# A nanobody against a MoaD/ThiS family protein

The surface covered by this nanobody comprised several β-strands and neighbouring loops of a MoaD/ThiS family protein from Bacteroidota, with hydrophobic side chains lying among charged ones. All structures and outcomes came from computational prediction, so real binding may differ.

Target sequence: MKIQLFASLKDFFGKELDIDQSISSVESLRQFLETQNPQSASLLKSCRFAVKDEFVANDYLLTDHDIISVIPPSSGG

Starting nanobody: QVQLVESGGGLVQAEGSLRLSCLVSGDVDEDATMGWYRQAPGKQREFVARIGFFGEIDYADSVRGRFTISKDNSKKTLYLQMGSLQPEDTAVYYCRLFFSEIYWGQGTQVTVSS

The two are predicted to dock like this:
């Protein structure tokens, strides 16, 4: 699956990731990203996730072919 | 502030063509994604087309093969080329930008006469 990271998340992960592992939900993806970069954990807890430009809930089911966007809270500073 | 301004709507006969434009103004990152939606009278707003972050393009089944979405990043403009228009395509067409939040334009009326 492909992951696009927005704004300040790019400082932790870059603008994109390609994940080989099978990840079945948005909540599991959040936890996986936390393990990849623990310093991002507090930011990741406030992030929203989107599939095809629509925000999705934590229990949203993912497939290996999905493209997921990870969006931190909007901030002007 | 982000603003979206649609243009290019109008009255056209069936089988005709129109090109819609959406000009983006304001402080918008290149990571933003854009699409077109439409709302016919008495119906819910429905998806028409989008361009994703990796350049992937999606169309609603009802417009696939007839409509073409494109963008020009240097002009901050999204386009929808609409061909083989039918009366069922009559709607207000909205530009949508997705970047941390969802932004909508004011809409442009497309009317296809039989």
């Amino acid at each position: 699956m492909k992951i696009q990271l927005f704004a300040s998340l790019k400082d932790f992960f870059g603008k994109e990731l390609d994940i080989d592992q099978s990840i079945s939900s948005v909540e599991s993806l959040r936890q996986f990203l936390e393990t990849q970069n623990p310093q991002s954990a507090s930011l990741l807890k406030s992030c929203r996730f989107a599939v095809k430009d629509e925000f999705v809930a934590n229990d949203y089911l993912l497939t290996d072919h999905d493209i997921i966007s990870v969006i931190p809270p909007s901030s002007g500073g | 502030q982000v603003q979206l301004v649609e243009s290019g709507g109008g009255l056209v006969q069936a089988e005709g063509s129109l090109r819609l434009s959406c000009l983006v103004s304001g402080d918008v990152d290149e990571d933003a994604t854009m699409g077109w939606y439409r709302q016919a009278p008495g119906k819910q707003r429905e998806f028409v087309a989008r361009i994703g972050f990796f350049g992937e393009i999606d169309y609603a089944d009802s417009v696939r093969g007839r409509f073409t979405i494109s963008k020009d990043n240097s002009k901050k403009t999204l386009y929808l080329q609409m061909g083989s228009l039918q009366p069922e395509d009559t709607a207000v067409y909205y530009c949508r930008l997705f970047f941390s939040e969802i932004y909508w334009g004011q809409g442009t009326q497309v009317t296809v006469s039989s």

Residues are numbered sequentially along each chain, without antibody-specific numbering. Every substitution was in the binder. Each mutant was built on and compared with the baseline, the best design up to that point.

## CDR3 and the target's Asp53–Phe55 loop

Given Arg96Glu, the model expected greatly diminished binding. In CDR3, Arg96 had formed a salt bridge with the target's Glu54 and a hydrogen bond to the backbone of its Asp53. Glutamate could supply neither and brought negative charge to an acidic loop, which probably explained why the mutant had no reliable pose.

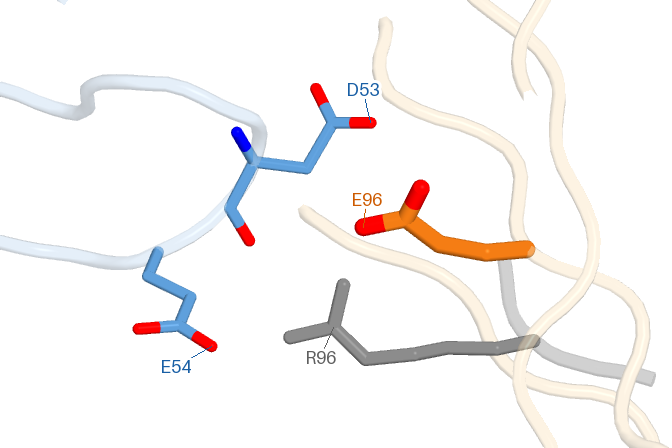
Arg96Glu beside the target's Asp53 and Glu54, with the old side chain in gray, the new one in orange and target residues in blue. Dashes in these pictures mark polar contacts in a single prediction; the text follows the consensus of the predictions, so the two can differ.

The Ile102Gly mutant was predicted to show far weaker binding than the baseline. Ile102, also in CDR3, had only grazed the target's Phe55, and the glycine version could not be placed with confidence. So light a contact hardly explained the loss, though the branched side chain may also have supported the shape of CDR3.

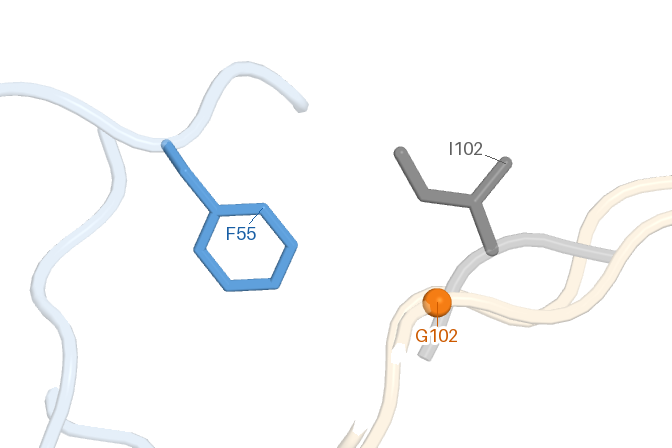
Ile102Gly near the target's Phe55.

Predicted affinity after Phe98Asn was sharply reduced. This CDR3 ring had rested against the target's Ala50, Asp53, Phe55 and Ile71, a mostly hydrophobic patch. A small polar amide was presumably a poor replacement there, and no dependable complex emerged.

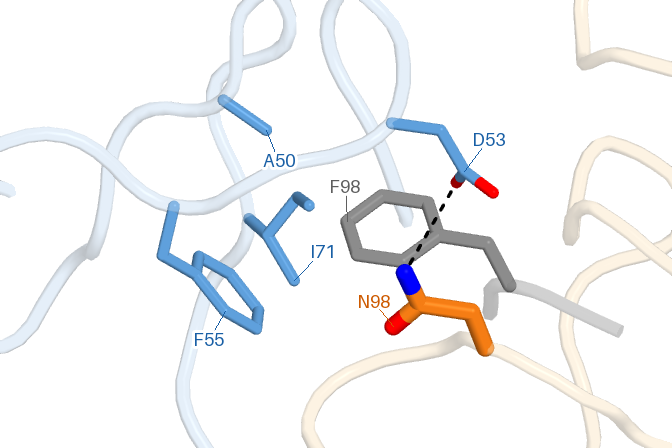
Phe98Asn among the target's Ala50, Asp53, Phe55 and Ile71.

With Arg96Pro, modelled binding weakened greatly, and the pose was uncertain. Proline lacked the charge and hydrogen-bond donors that had engaged the target's Asp53 and Glu54, and it may have strained the backbone too. Its similarity in outcome to glutamate suggested that losing the arginine was costly even without charge repulsion.

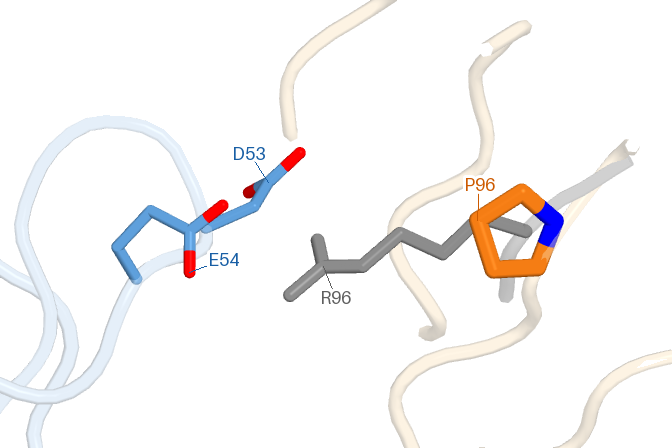
Arg96Pro, laid onto the earlier design's pose, beside the target's Asp53 and Glu54.

## CDR1, CDR2 and the aromatic contacts

In this binder, Asp31Gln did not appreciably alter predicted binding. Asp31 in CDR1 had formed a salt bridge with the target's Lys10. Glutamine hydrogen-bonded to that lysine instead, lay against the target's Phe6, and made backbone-mediated hydrogen bonds with its Gln4 and Leu5. The new contacts may simply have offset the lost charge pair, and the substitution was not kept.

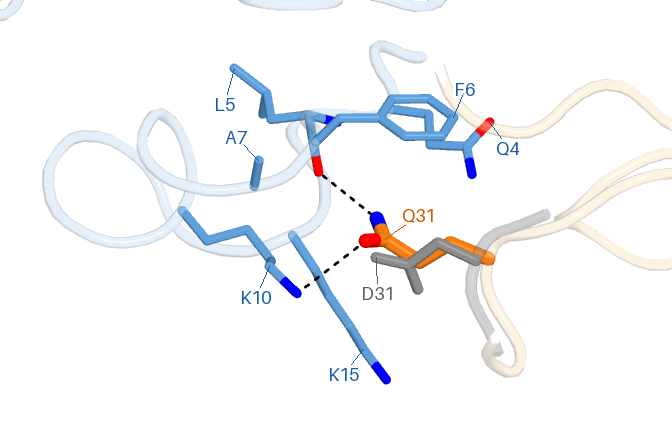
Asp31Gln near the target's Gln4, Leu5, Phe6 and Lys10.

Carrying Arg50Asp, the binder was expected to attach far less firmly. Arg50 in CDR2 had lain along the target's Lys52 and formed a salt bridge with its Asp53. Aspartate, being short and like-charged to Asp53, was unlikely to reproduce either interaction, and the model found no convincing pose.

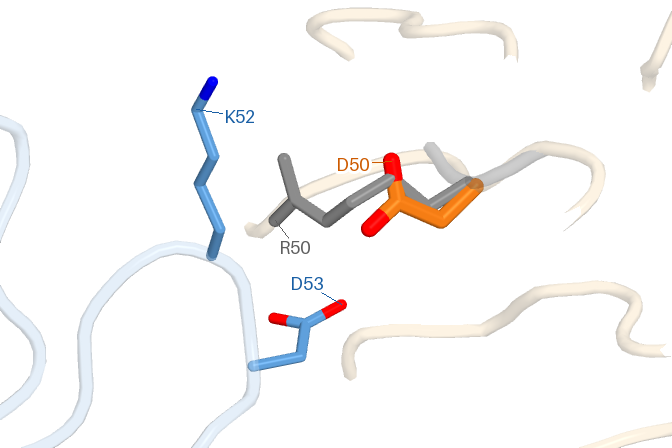
Arg50Asp, superimposed on the earlier design's pose, with the target's Lys52 and Asp53.

Given Phe53Met/Phe99Ser, the model expected diminished binding. The binder's Phe53, in CDR2, had leaned on the target's Gln4, while Phe99 in CDR3 had met the target's Phe6. Both flat aromatic faces were removed together and the resulting pose was unreliable, so neither substitution could be singled out.

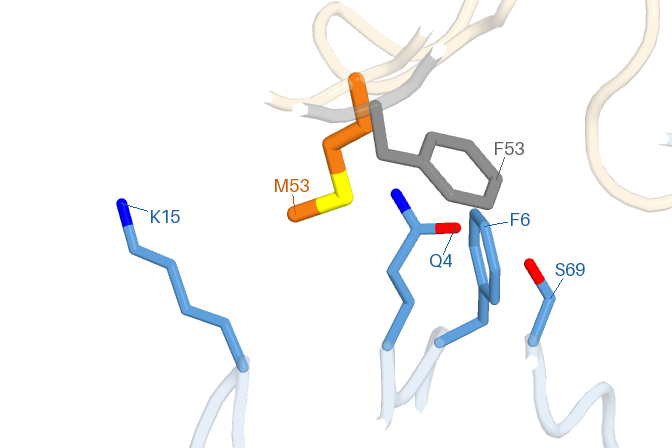
Phe53Met near the target's Gln4, Phe6, Lys15 and Ser69.

The Phe53Leu/Phe98Tyr mutant was expected to bind much more weakly than the baseline. Leucine replaced the ring that had covered the target's Gln4, and tyrosine added a hydroxyl to the ring that had sat against its Ala50, Phe55 and Ile71. Both looked conservative, yet no trustworthy complex was obtained. This mutant alone could not show which mattered more.

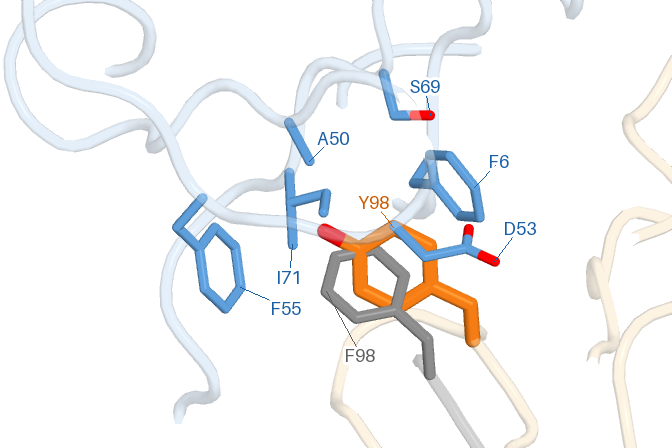
Phe98Tyr amid the target's Phe6, Ala50, Asp53, Phe55 and Ile71.

Computed affinity after Arg50Gln was greatly reduced, with no well-defined pose. Glutamine could still donate hydrogen bonds, but it was shorter than arginine and could not form the salt bridge to the target's Asp53. Polarity alone appeared insufficient.

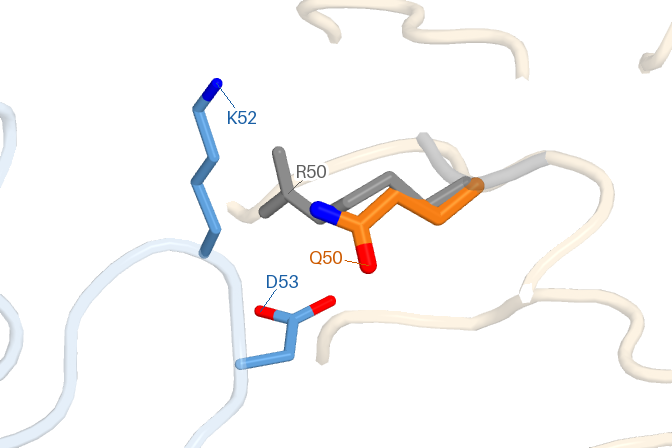
Arg50Gln, overlaid on the earlier design's pose, next to the target's Lys52 and Asp53.

## Around the target's Phe6 and Asp53

With Thr33Gly/Phe99Asp, predicted binding improved, and this mutant became the baseline. Thr33 in CDR1 had hydrogen-bonded to the target's Asp53, and Phe99 had packed against the target's Phe6. Their replacements only brushed those partners. The binder also lost the salt bridge from Asp31 to the target's Lys10 and the backbone hydrogen bond from Ser100 to the target's Arg48, while its Phe98 gained contact with Phe6.

These mostly subtractive changes did not readily explain the gain. Smaller side chains may have let the loops settle differently, but the credit could not be divided between the substitutions.

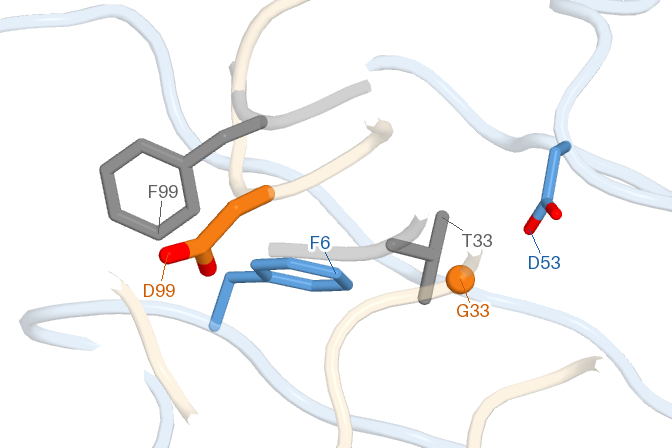
Thr33Gly/Phe99Asp with the target's Phe6 and Asp53.

In this binder, Arg50Lys markedly reduced modelled binding and left the pose in doubt. Lysine kept the positive charge that had paired with the target's Asp53, so charge alone was apparently not enough. The site seemed to need arginine's reach and its flat guanidinium group, which can donate several hydrogen bonds at once.

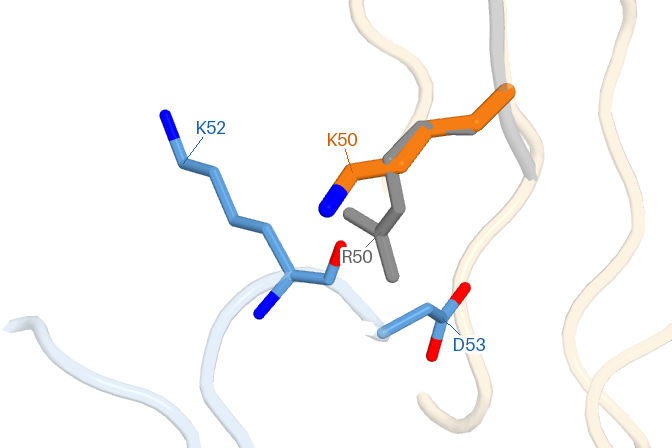
Arg50Lys, placed on the earlier design's pose, beside the target's Lys52 and Asp53.

Carrying Ser100Gly, the binder was predicted to attach more firmly, and the substitution joined the baseline. Serine and glycine at this CDR3 position both skimmed the target's Phe6, Arg48, Phe55 and Ile71, so the contacts offered no explanation. Glycine may have allowed a more comfortable backbone conformation.

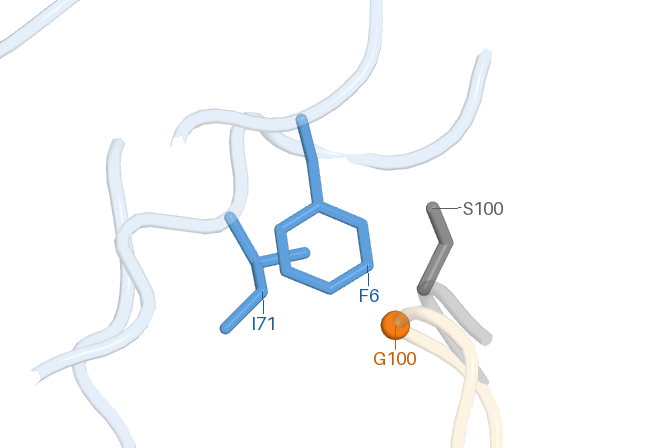
Ser100Gly near the target's Phe6 and Ile71.

Given Arg50Ile/Gly100Arg, the model expected severely diminished binding and could not position the binder reliably. Isoleucine removed the salt bridge to the target's Asp53, while arginine put a bulky charged group where glycine had lain near the target's Phe6 and Ile71. The earlier mutants at position 50 suggested that its loss could suffice, leaving the effect of Arg100 unknown.

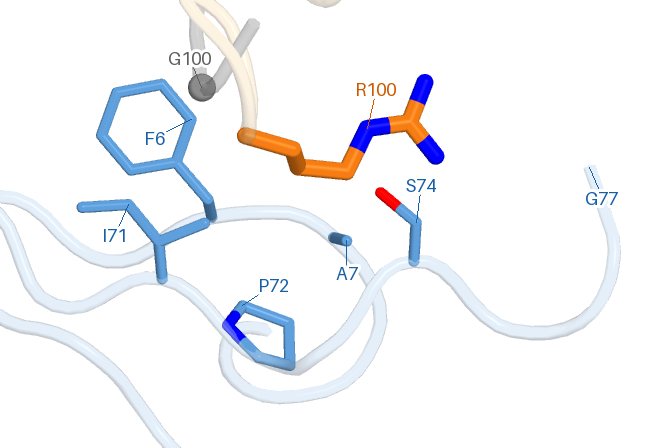
Gly100Arg near the target's Phe6, Ile71, Pro72 and Ser74.

## The target's Gln4 and the CDR3 contact surface

The Phe53Asn mutant was predicted to bind more weakly than the baseline. Asparagine maintained contact with the target's Gln4 and even added a hydrogen bond to it. That bond apparently did not repay the loss of the broad aromatic surface, perhaps because an amide can bond equally well to water.

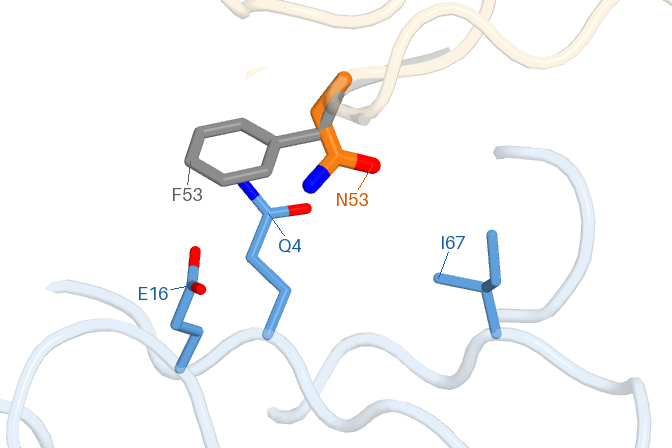
Phe53Asn near the target's Gln4, Glu16 and Ile67.

Predicted affinity after Phe53Tyr was improved, and this mutant became the baseline. Tyrosine preserved the packing against the target's Gln4 and also reached its Glu16, both touching it and forming a hydrogen bond. In contrast to asparagine, it offered a polar group without sacrificing the ring, which probably accounted for the gain.

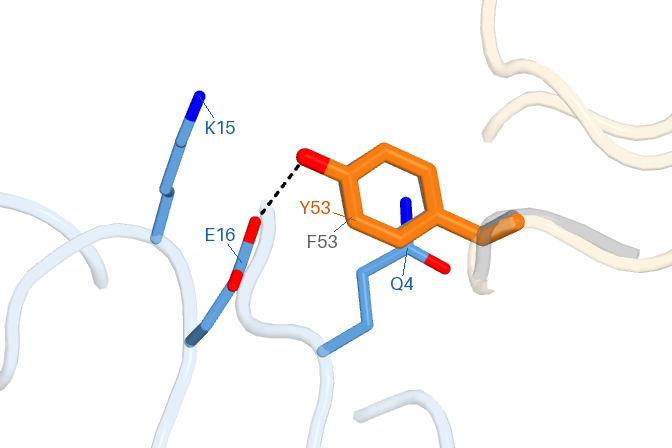
Phe53Tyr with the target's Gln4, Lys15 and Glu16.

With Glu101Asn, modelled binding weakened. Both side chains at this CDR3 position made only marginal contact with the target's Ser74. The differences appeared in CDR2, where Tyr53 lost its packing and hydrogen bond with the target's Glu16, and Phe54 lost contact with the target's Ile3. This suggested a shift in the binder's seating, although its cause was unclear.

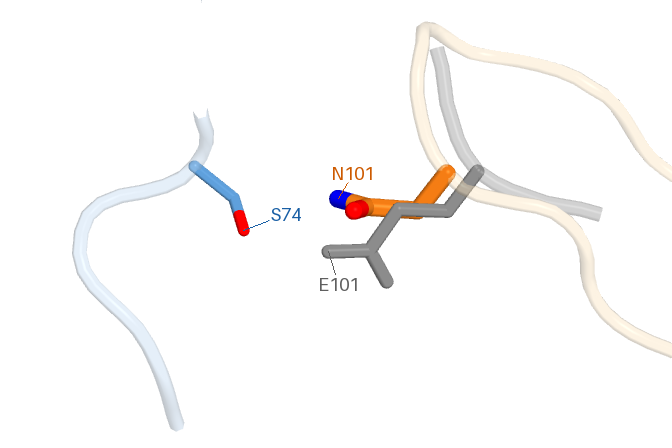
Glu101Asn near the target's Ser74.

In this binder, Phe98Tyr alone greatly reduced predicted binding. The tyrosine still met the target's Asp53 and Ile71, but it touched Phe6 and no longer packed against Ala50 and Phe55. The binder's Tyr53 again parted from the target's Glu16, and its Phe54 from the target's Ile3. The hydrophobic patch seemed to have no suitable place for a hydroxyl, which may also have accounted for the earlier Phe53Leu/Phe98Tyr result.

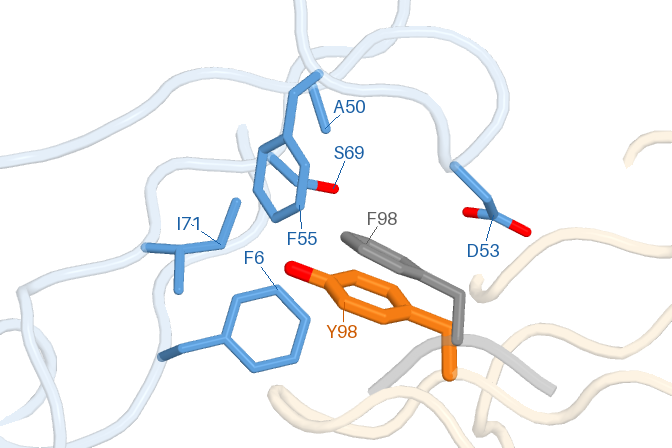
Phe98Tyr against the target's Phe6, Ala50, Asp53, Phe55 and Ile71.

Carrying Glu101Arg, the binder was expected to attach about as firmly as the baseline, which was retained. Arginine, like glutamate, only grazed the target's Ser74. Since reversing the charge was tolerated, the cost of asparagine was unlikely to reflect a need for negative charge. A long side chain of either sign may have suited this position.

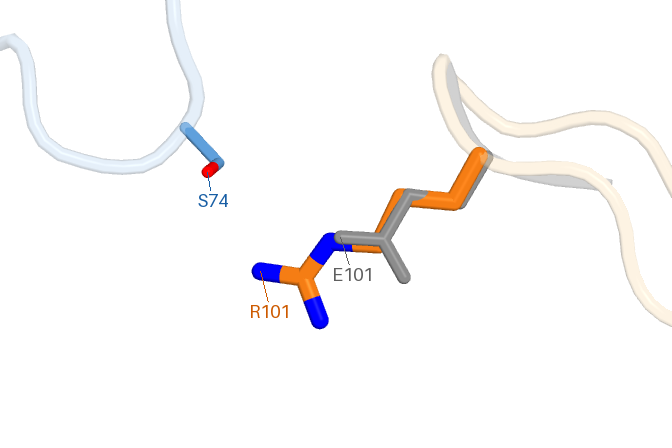
Glu101Arg near the target's Ser74.

## The interface as a whole

The best design combined Thr33Gly/Phe53Tyr/Phe99Asp/Ser100Gly. It had a confidently modelled interface and was predicted to bind far better than the starting nanobody.

Final nanobody: QVQLVESGGGLVQAEGSLRLSCLVSGDVDEDAGMGWYRQAPGKQREFVARIGYFGEIDYADSVRGRFTISKDNSKKTLYLQMGSLQPEDTAVYYCRLFDGEIYWGQGTQVTVSS

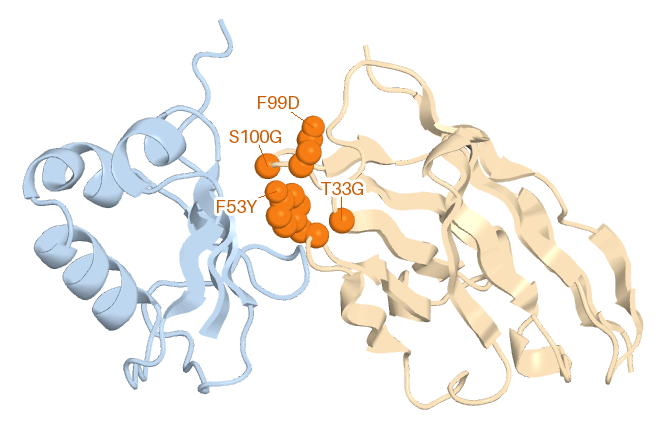
The final complex, with the target in pale blue, the binder in pale orange and the side chains that differ from the start as orange spheres.

The predictions favored a binder that met the target's acidic loop with arginines: Arg50 for Asp53 and Arg96 for Glu54. Every replacement tried at either position was costly, even lysine at 50. Beside them, the target's Ala50, Phe55 and Ile71 were best served by phenylalanine at binder position 98, with Ile102 also resting on Phe55. Tyrosine suited binder position 53, where its ring covered the target's Gln4 and its hydroxyl could reach Glu16.

Other binder contacts were never varied, so their importance remained untested. These included the framework Tyr37 with the target's Glu54, Phe54 with its Lys2, Ile3, Glu16 and Ile67, Glu56 with its Ile67, and Asp58 with its Lys52.

Around this core, the predictions favored glycine at binder position 100 and the Gly33/Asp99 pair, and accepted glutamine at 31 or arginine at 101. They argued against replacing either key arginine, adding polarity at 98, removing the side chain at 102, or placing asparagine at 53 or 101.